# Minibinder variants against a DUF721 domain-containing protein

The target is a DUF721 domain-containing protein from the Patescibacteria group.

Target sequence: MIEIKDLLLNFRNILLTEDLKKDLIIKIIFSIAGIQLKREDVKIQNGVLYLSTKPIYKNEIFIKQKEILSNLKQELGKKSPIEIR

Starting binder sequence: SNEDVREMRSIHRLFRKQFSLDTPEAIEVDSIMKAILEALENGTFTEEHMAAGEKAPRILKAMQ

In silico complex, binder last:
């Protein structure tokens, strides 16, 4: 028996390709921290966002991580990373 | 519920960021999502809305 929440999760899963998810993350980080990342700079694994970029950029992103994660949750819903490393 | 309405709105917004309404498939999925959102807002969600909602994921996969 399928419930409405299962239907909604299915829609979100299909619509959030990994490339689109990375693009939205990059957009939000640029909007909040002013740092332009590339797709290869971003990896999502087990609900954790990993950034491969210069230490000075990581530090700036980390300082603003509460705002970044809040905006990510708004855009990505249940598929949003919950932590930046 | 209000949570389901917010989630469906977010899903519809995500769909529209990804797709223009320039194919019959995109128009059909948009119509299905709007119908579900309206039914959730009005408390009129039925088994027919569920069936339409289950059809839309198959159309979406074919569009990607």
């Amino acid at each position: 028996m399928i419930e409405i929440k299962d239907l909604l999760l299915n829609f979100r899963n299909i619509l959030l390709t990994e490339d689109l998810k990375k693009d939205l993350i990059i957009k939000i980080i640029f909007s909040i921290a002013g740092i332009q990342l590339k797709r290869e700079d971003v990896k999502i694994q087990n609900g954790v966002l990993y950034l491969s970029t210069k230490p000075i950029y990581k530090n700036e992103i980390f300082i603003k991580q509460k705002e970044i994660l809040s905006n990510l949750k708004q855009e990505l819903g249940k598929k949003s990373p919950i932590e930046i490393r | 519920s209000n949570e389901d309405v917010r989630e469906m709105r977010s899903i519809h917004r995500l769909f529209r960021k990804q797709f223009s309404l320039d194919t019959p498939e995109a128009i059909e999925v948009d119509s299905i999502m709007k119908a579900i959102l309206e039914a959730l807002e009005n408390g009129t969600f039925t088994e027919e809305h569920m069936a339409a909602g289950e059809k839309a994921p198959r159309i979406l996969k074919a569009m990607q």

No binding measurements are used here; every structure and effect is a prediction.

## Step 1: S10N and A56K

In the starting binder, which is the current lead, S10 in helix 1 hydrogen-bonds to target R12, and A56 in helix 3 rests against target F11. With S10N and A56K, the design is predicted to bind more weakly, so neither mutation is kept. No reliable bound structure emerges. A long, charged lysine may fit poorly against the aromatic ring, but its effect cannot be separated from that of S10N.

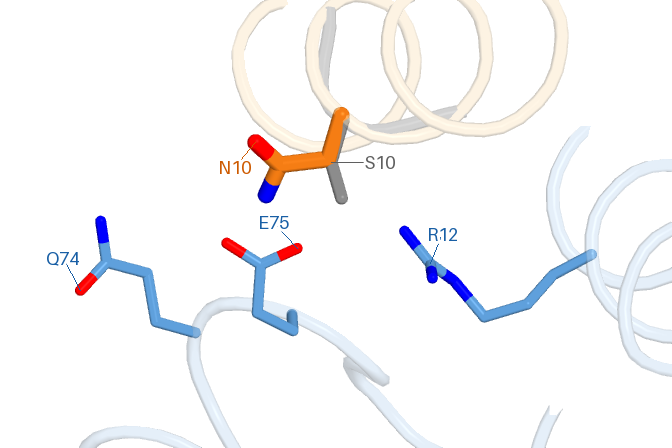
S10N overlaid on the earlier design's pose, with the old side chain in gray, the new one in orange and target R12, Q74 and E75 in blue. Here and below, any dashes link polar atoms that lie close in one sampled model; the text follows the consensus of the predictions, so the two can differ.

## Step 2: D4W and M8Y

Binder D4 forms a salt bridge with target K5 and, like its helix 1 neighbor M8, touches target L8. Together, D4W and M8Y are expected to hurt and are dropped. The variant cannot be placed on the target with confidence. The bulky rings may crowd this end of the helix.

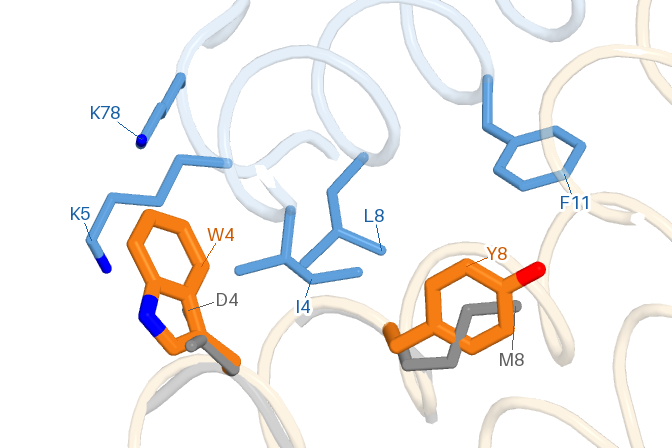
D4W and M8Y overlaid on the earlier pose, near target I4, K5, L8 and F11.

## Step 3: M8L

M8L exchanges the binder methionine beside target L8 for a branched side chain of similar size. Predicted binding is essentially unchanged, and the current lead stands. The leucine keeps the contact, although binder D4 loses touch with target L8. Either aliphatic residue appears adequate here.

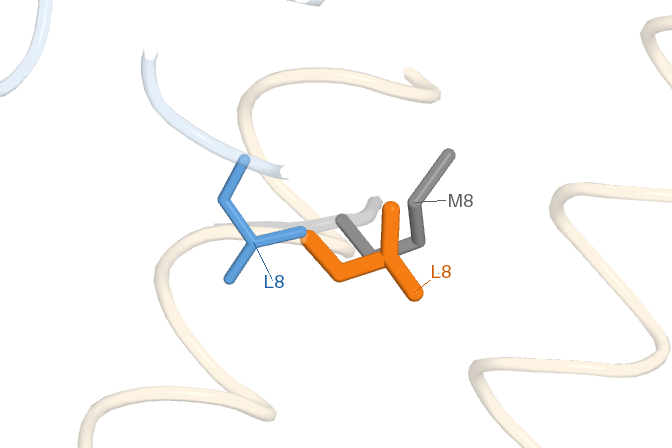
The binder's M8L mutation beside target L8.

## Step 4: K17N

K17N shortens and neutralizes a helix 1 lysine that pairs with target E75. The mutation is expected to neither help nor hurt and is not retained. Asparagine finds no stable partner, and binder Q64 loses its hydrogen bond to the backbone of target I14. The salt bridge probably contributes little, as is common for charge pairs exposed to water.

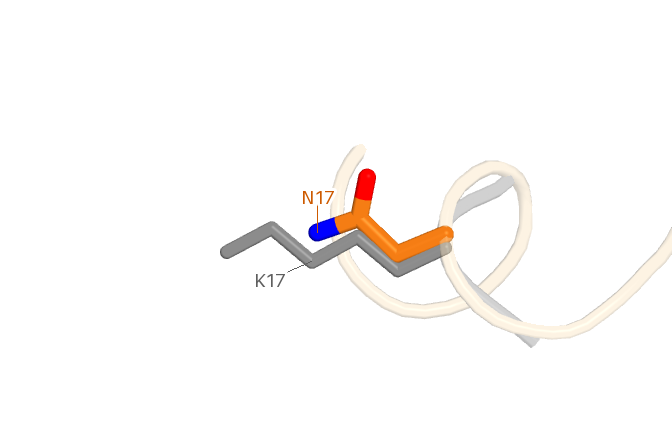
K17N, with the old binder superimposed on the new pose.

## Step 5: E3R

Binder E3, early in helix 1, forms a salt bridge with target K5, and E3R reverses its charge. The variant is predicted to bind about as tightly as the current lead, which stays in place. Arginine makes no lasting target contact, and the bridge from binder D4 to target K5 also disappears. These charge pairs therefore seem dispensable.

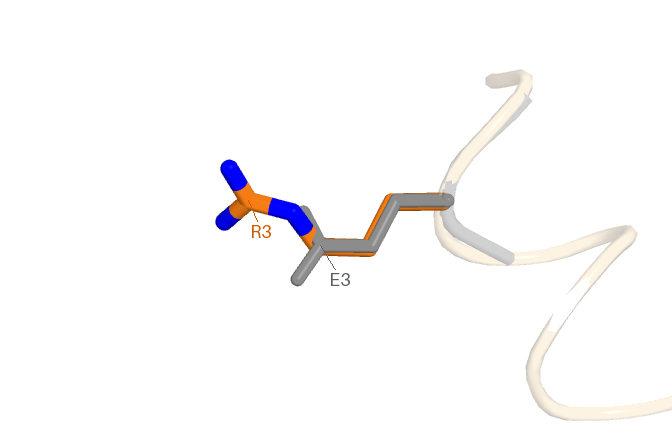
E3R, with the old binder overlaid on the new pose.

## Step 6: G53E

G53E adds a side chain in helix 3, where the binder only grazes target L7 and F11. No real change in binding is predicted, so glycine stays. The glutamate lies against target L7 and binder Q64 settles against target I14, while binder I11 and M50 lose contact with target R12 and E3, respectively. The gains and losses may cancel.

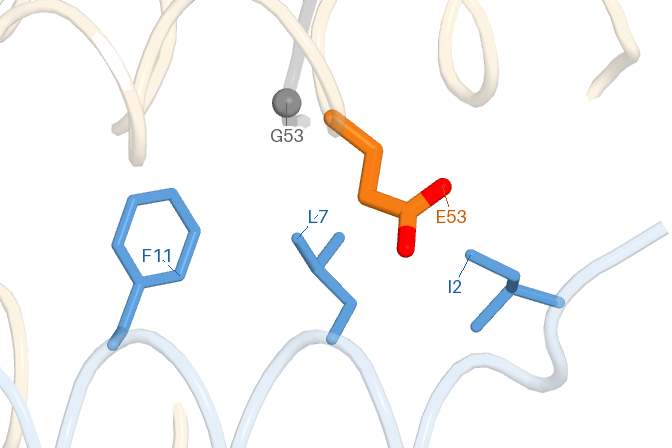
G53E with target I2, L7 and F11.

## Step 7: D4Q

D4Q removes the charge from the binder aspartate that pairs with target K5 and touches target L8. The result is expected to be an equally strong binder and is not carried forward. Glutamine gives up the salt bridge but contacts target I4 as well as L8, again suggesting that the charge is optional.

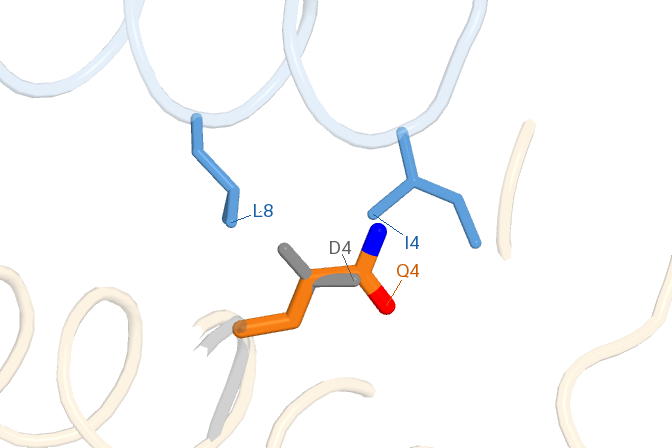
D4Q beside target I4 and L8, with the old binder superimposed on the new pose.

## Step 8: E7Y and E54R

Binder E7 in helix 1 lies along target L8 and forms a salt bridge with target R12, while binder E54 in helix 3 touches target I2. Combining E7Y with E54R is predicted to diminish binding, and both are discarded. The bound arrangement is too uncertain to assign contacts. Losing the acidic partner of target R12 is one possible cause, though neither mutation is tested alone.

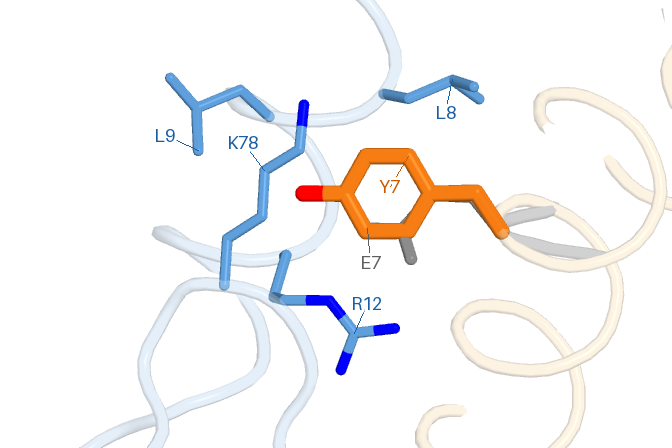
E7Y overlaid on the earlier pose, near target L8, L9, R12 and K78.

## Step 9: Q18L

Q18L replaces a glutamine late in helix 1 that touches target L15 and L20 and hydrogen-bonds to the L15 backbone. This variant is predicted to bind more tightly and becomes the current lead. Leucine loses the hydrogen bond but keeps both neighbors and reaches target L24. Among other shifts, binder M8 gains contact with target F11, and binder F19 with target L20. A nonpolar side chain likely suits this leucine-rich patch better than an amide does.

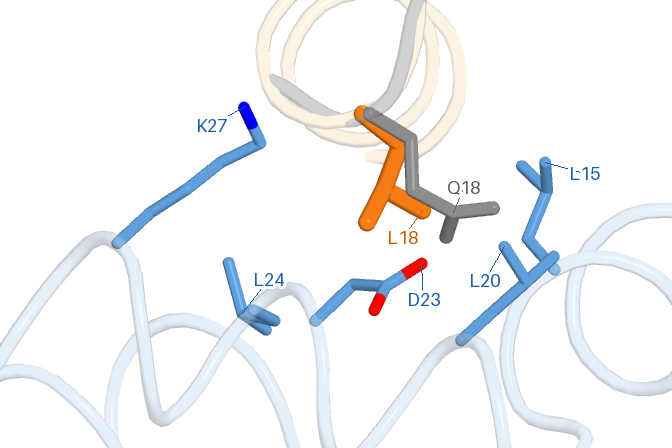
Q18L among target L15, L20, D23, L24 and K27, with the old binder overlaid on the new pose.

## Step 10: K17Y and P57W

In the current lead, K17 rests against target L24 and E75, and P57 in helix 3 meets target N10, F11 and I14. K17Y with P57W is expected to make a weaker binder, and the pair is set aside. Tyrosine contacts target L24 and I28, while tryptophan keeps the proline's partners and hydrogen-bonds to the backbone of target N10. Binder I36 loses touch with target F11, but the contacts do not clearly explain the result.

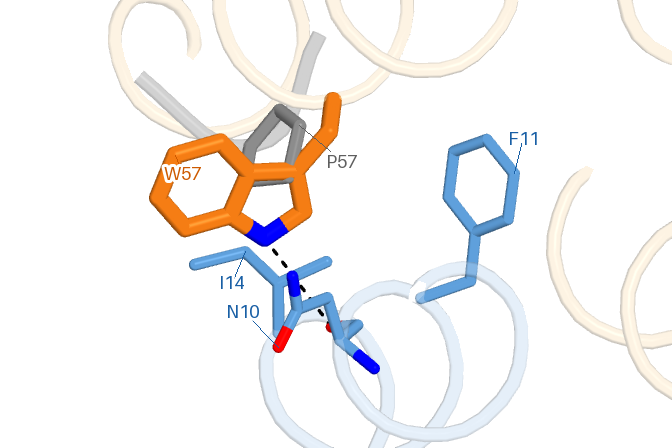
P57W against target N10, F11 and I14.

## Step 11: F45L and A56L

F45L alters a binder loop residue that touches target I4, and A56L enlarges the alanine facing target F11. Predicted binding holds level, leaving the current lead unchanged. Each leucine keeps its predecessor's partner, although binder M33 no longer reaches target F11. Both sites seem to tolerate a different nonpolar side chain, at least in combination.

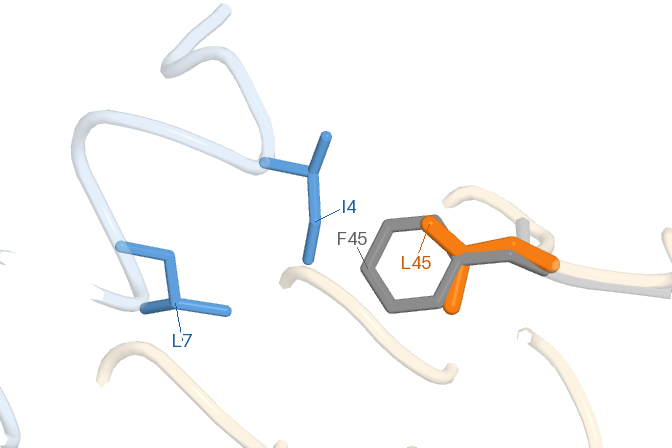
F45L near target I4 and L7.

## Step 12: K17Y and L18V

K17Y and L18V change adjacent binder residues, the first touching target L24 and E75 and the second target L15, L20 and L24. The combination is expected to hurt and is not kept. Tyrosine now lies against target L20, valine only brushes target L15 and L20, and binder F19 and Q64 lose contact with L20. Valine may be too short for the patch, but K17Y also appears in step 10 and could share responsibility.

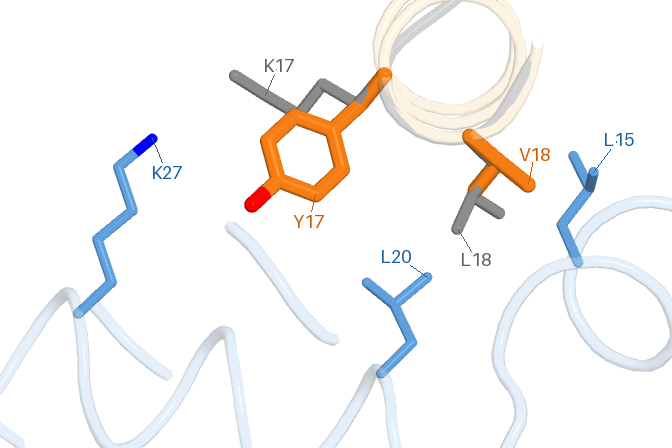
L18V and K17Y near target L15, L20 and K27, with the old binder superimposed on the new pose.

## Step 13: F19I and K61D

Binder F19, in the loop after helix 1, contacts target L20, and binder K61 in helix 3 lies against target I14. With F19I and K61D, the design is predicted to bind far more weakly, so both original residues stay. Isoleucine has no persistent partner, aspartate scarcely reaches target I14, and binder L60 loses target L15. The smaller side chains probably leave nonpolar surface uncovered, though their separate effects are unknown.

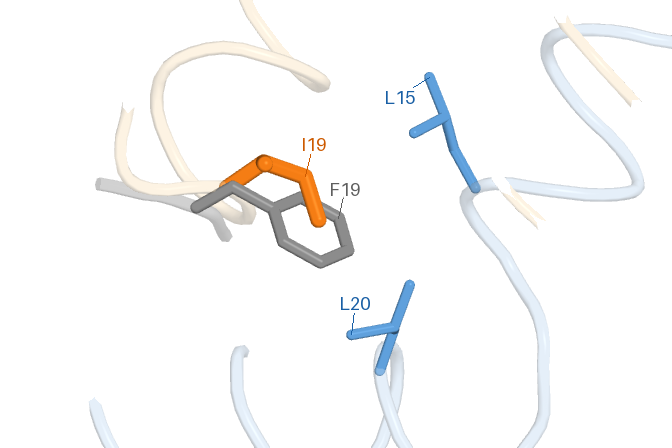
F19I with target L15 and L20.

## Step 14: D4E and E54L

D4E lengthens the binder acid next to target K5 and L8, while E54L makes the residue touching target I2 nonpolar. The pair is expected to make little difference and is not adopted. The new glutamate contacts target I4 and L8, the leucine still meets target I2, and the salt bridges to target K5 are lost. Those bridges once more appear to matter little.

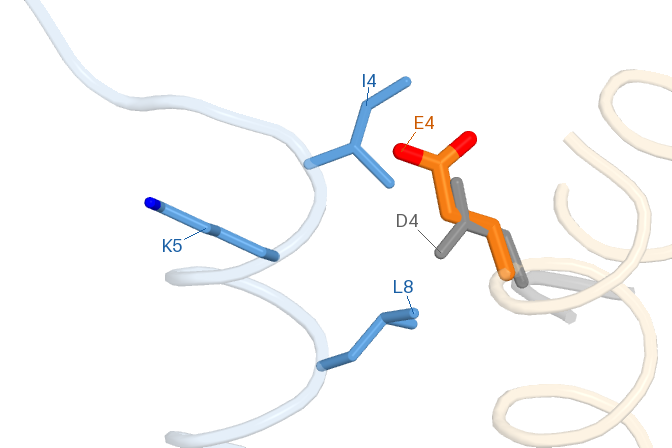
D4E beside target I4, K5 and L8.

## Step 15: K17I

K17I places a branched, nonpolar residue where the binder lysine touches target L24 and E75. It is predicted to boost binding and joins Q18L in the current lead. Isoleucine keeps both partners and adds target K27, while binder R13 gains contact with target E75 and binder M50 with target I4. Given the neutral result with asparagine, the benefit likely comes from compact hydrophobic packing more than from removing the charge.

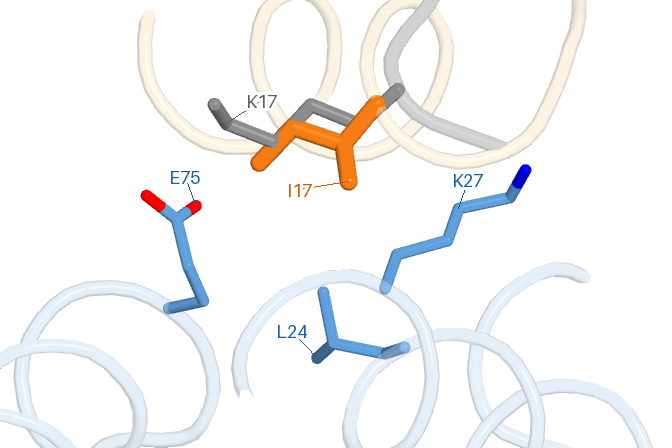
K17I among target L24, K27 and E75.

## Step 16: L14I and E54Q

Binder L14 in helix 1 contacts target L15, L16 and L24, and binder E54 touches target I2. The variant carrying L14I and E54Q is expected to be a stronger binder and takes over as the current lead. Isoleucine retains target L15 and L16 but not L24, and glutamine stays against target I2. Binder E47 and M50 lose target M1 and I4, respectively. These contacts do not account for the gain, and neither mutation can be credited alone.

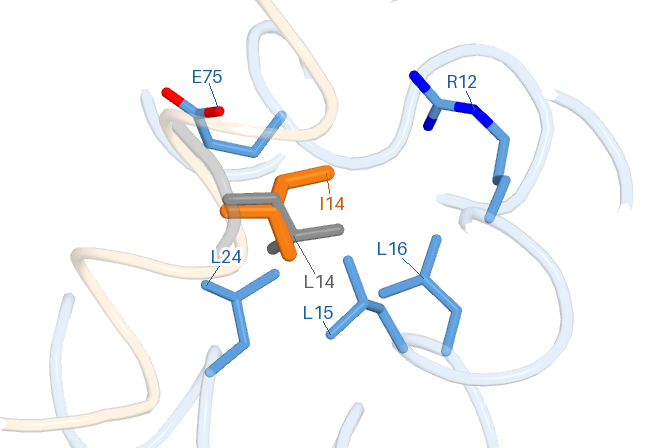
The binder's L14I mutation with target R12, L15, L16, L24 and E75.

## Step 17: I36Y

I36Y introduces a large, polar-tipped ring in helix 2, where the binder isoleucine touches target F11. The mutation is predicted to diminish binding sharply and is rejected. Tyrosine contacts target L7 instead, while binder M50 loses target L7 and binder P57 loses target I14. The ring may disturb how helix 3 sits on the target.

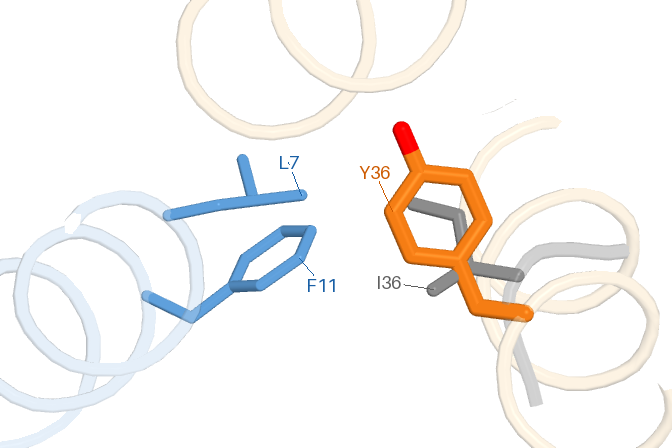
I36Y near target L7 and F11.

## Step 18: L18Y

In the current lead, L18 sits against target L20, D23 and L24. L18Y is expected to hurt greatly, so leucine is retained. Tyrosine keeps target L20 and D23 but misses L24, and binder M8 and I17 lose contact with target F11 and E75, respectively. The site appears to select for leucine's size and shape, and the larger ring may shift helix 1.

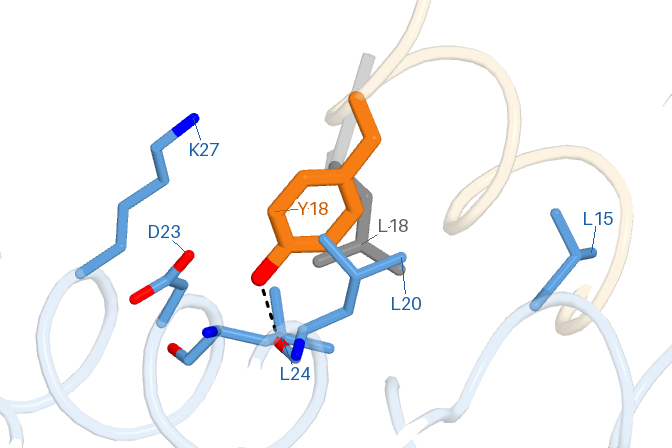
L18Y among target L15, L20, D23, L24 and K27.

## The design with L14I, K17I, Q18L and E54Q

The best design overall combines L14I, K17I, Q18L and E54Q. It is predicted to bind far more tightly than the starting binder, and its interface is modelled with confidence.

Final binder sequence: SNEDVREMRSIHRIFRILFSLDTPEAIEVDSIMKAILEALENGTFTEEHMAAGQKAPRILKAMQ

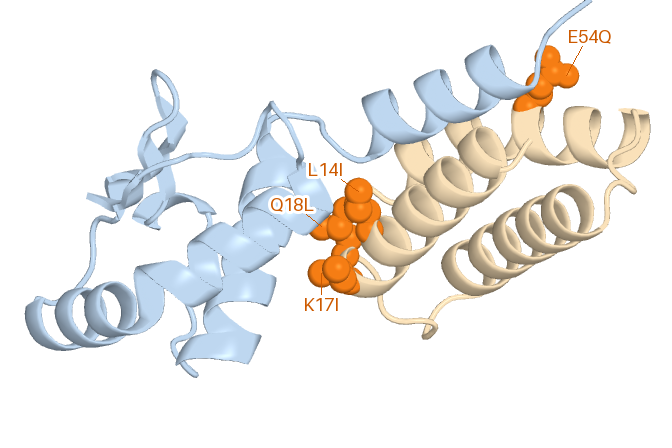
The whole final complex, with the target in pale blue, the binder in pale orange and the L14I, K17I, Q18L and E54Q side chains as orange spheres.

## What the predictions favor

The predictions favor a mainly hydrophobic interface, with medium-sized aliphatic residues late in helix 1. The clearest preferences are isoleucine at binder position 17, against target L24, K27 and E75, and leucine at position 18, against target L20, D23 and L24. Isoleucine at 14 and glutamine at 54 are supported only as a pair.

Target F11 is surrounded by binder M8, I11, M33, I36, A56, P57 and L60, and the models favor keeping this cluster nonpolar, with leucine appearing tolerable at 8 and 56. Binder F19 and K61 are best retained, since shrinking them together carries a large predicted cost. The salt bridges from binder positions 3 and 4 to target K5 appear optional. Binder E7 and S10, the polar partners of target R12, may matter more, though that evidence comes from paired mutations.

The main change to avoid is tyrosine at binder position 18 or 36. More broadly, every variant that introduces tyrosine or tryptophan is predicted to bind more weakly, as are the pairs containing L18V or A56K. In these models, the target favors a close aliphatic fit over added bulk.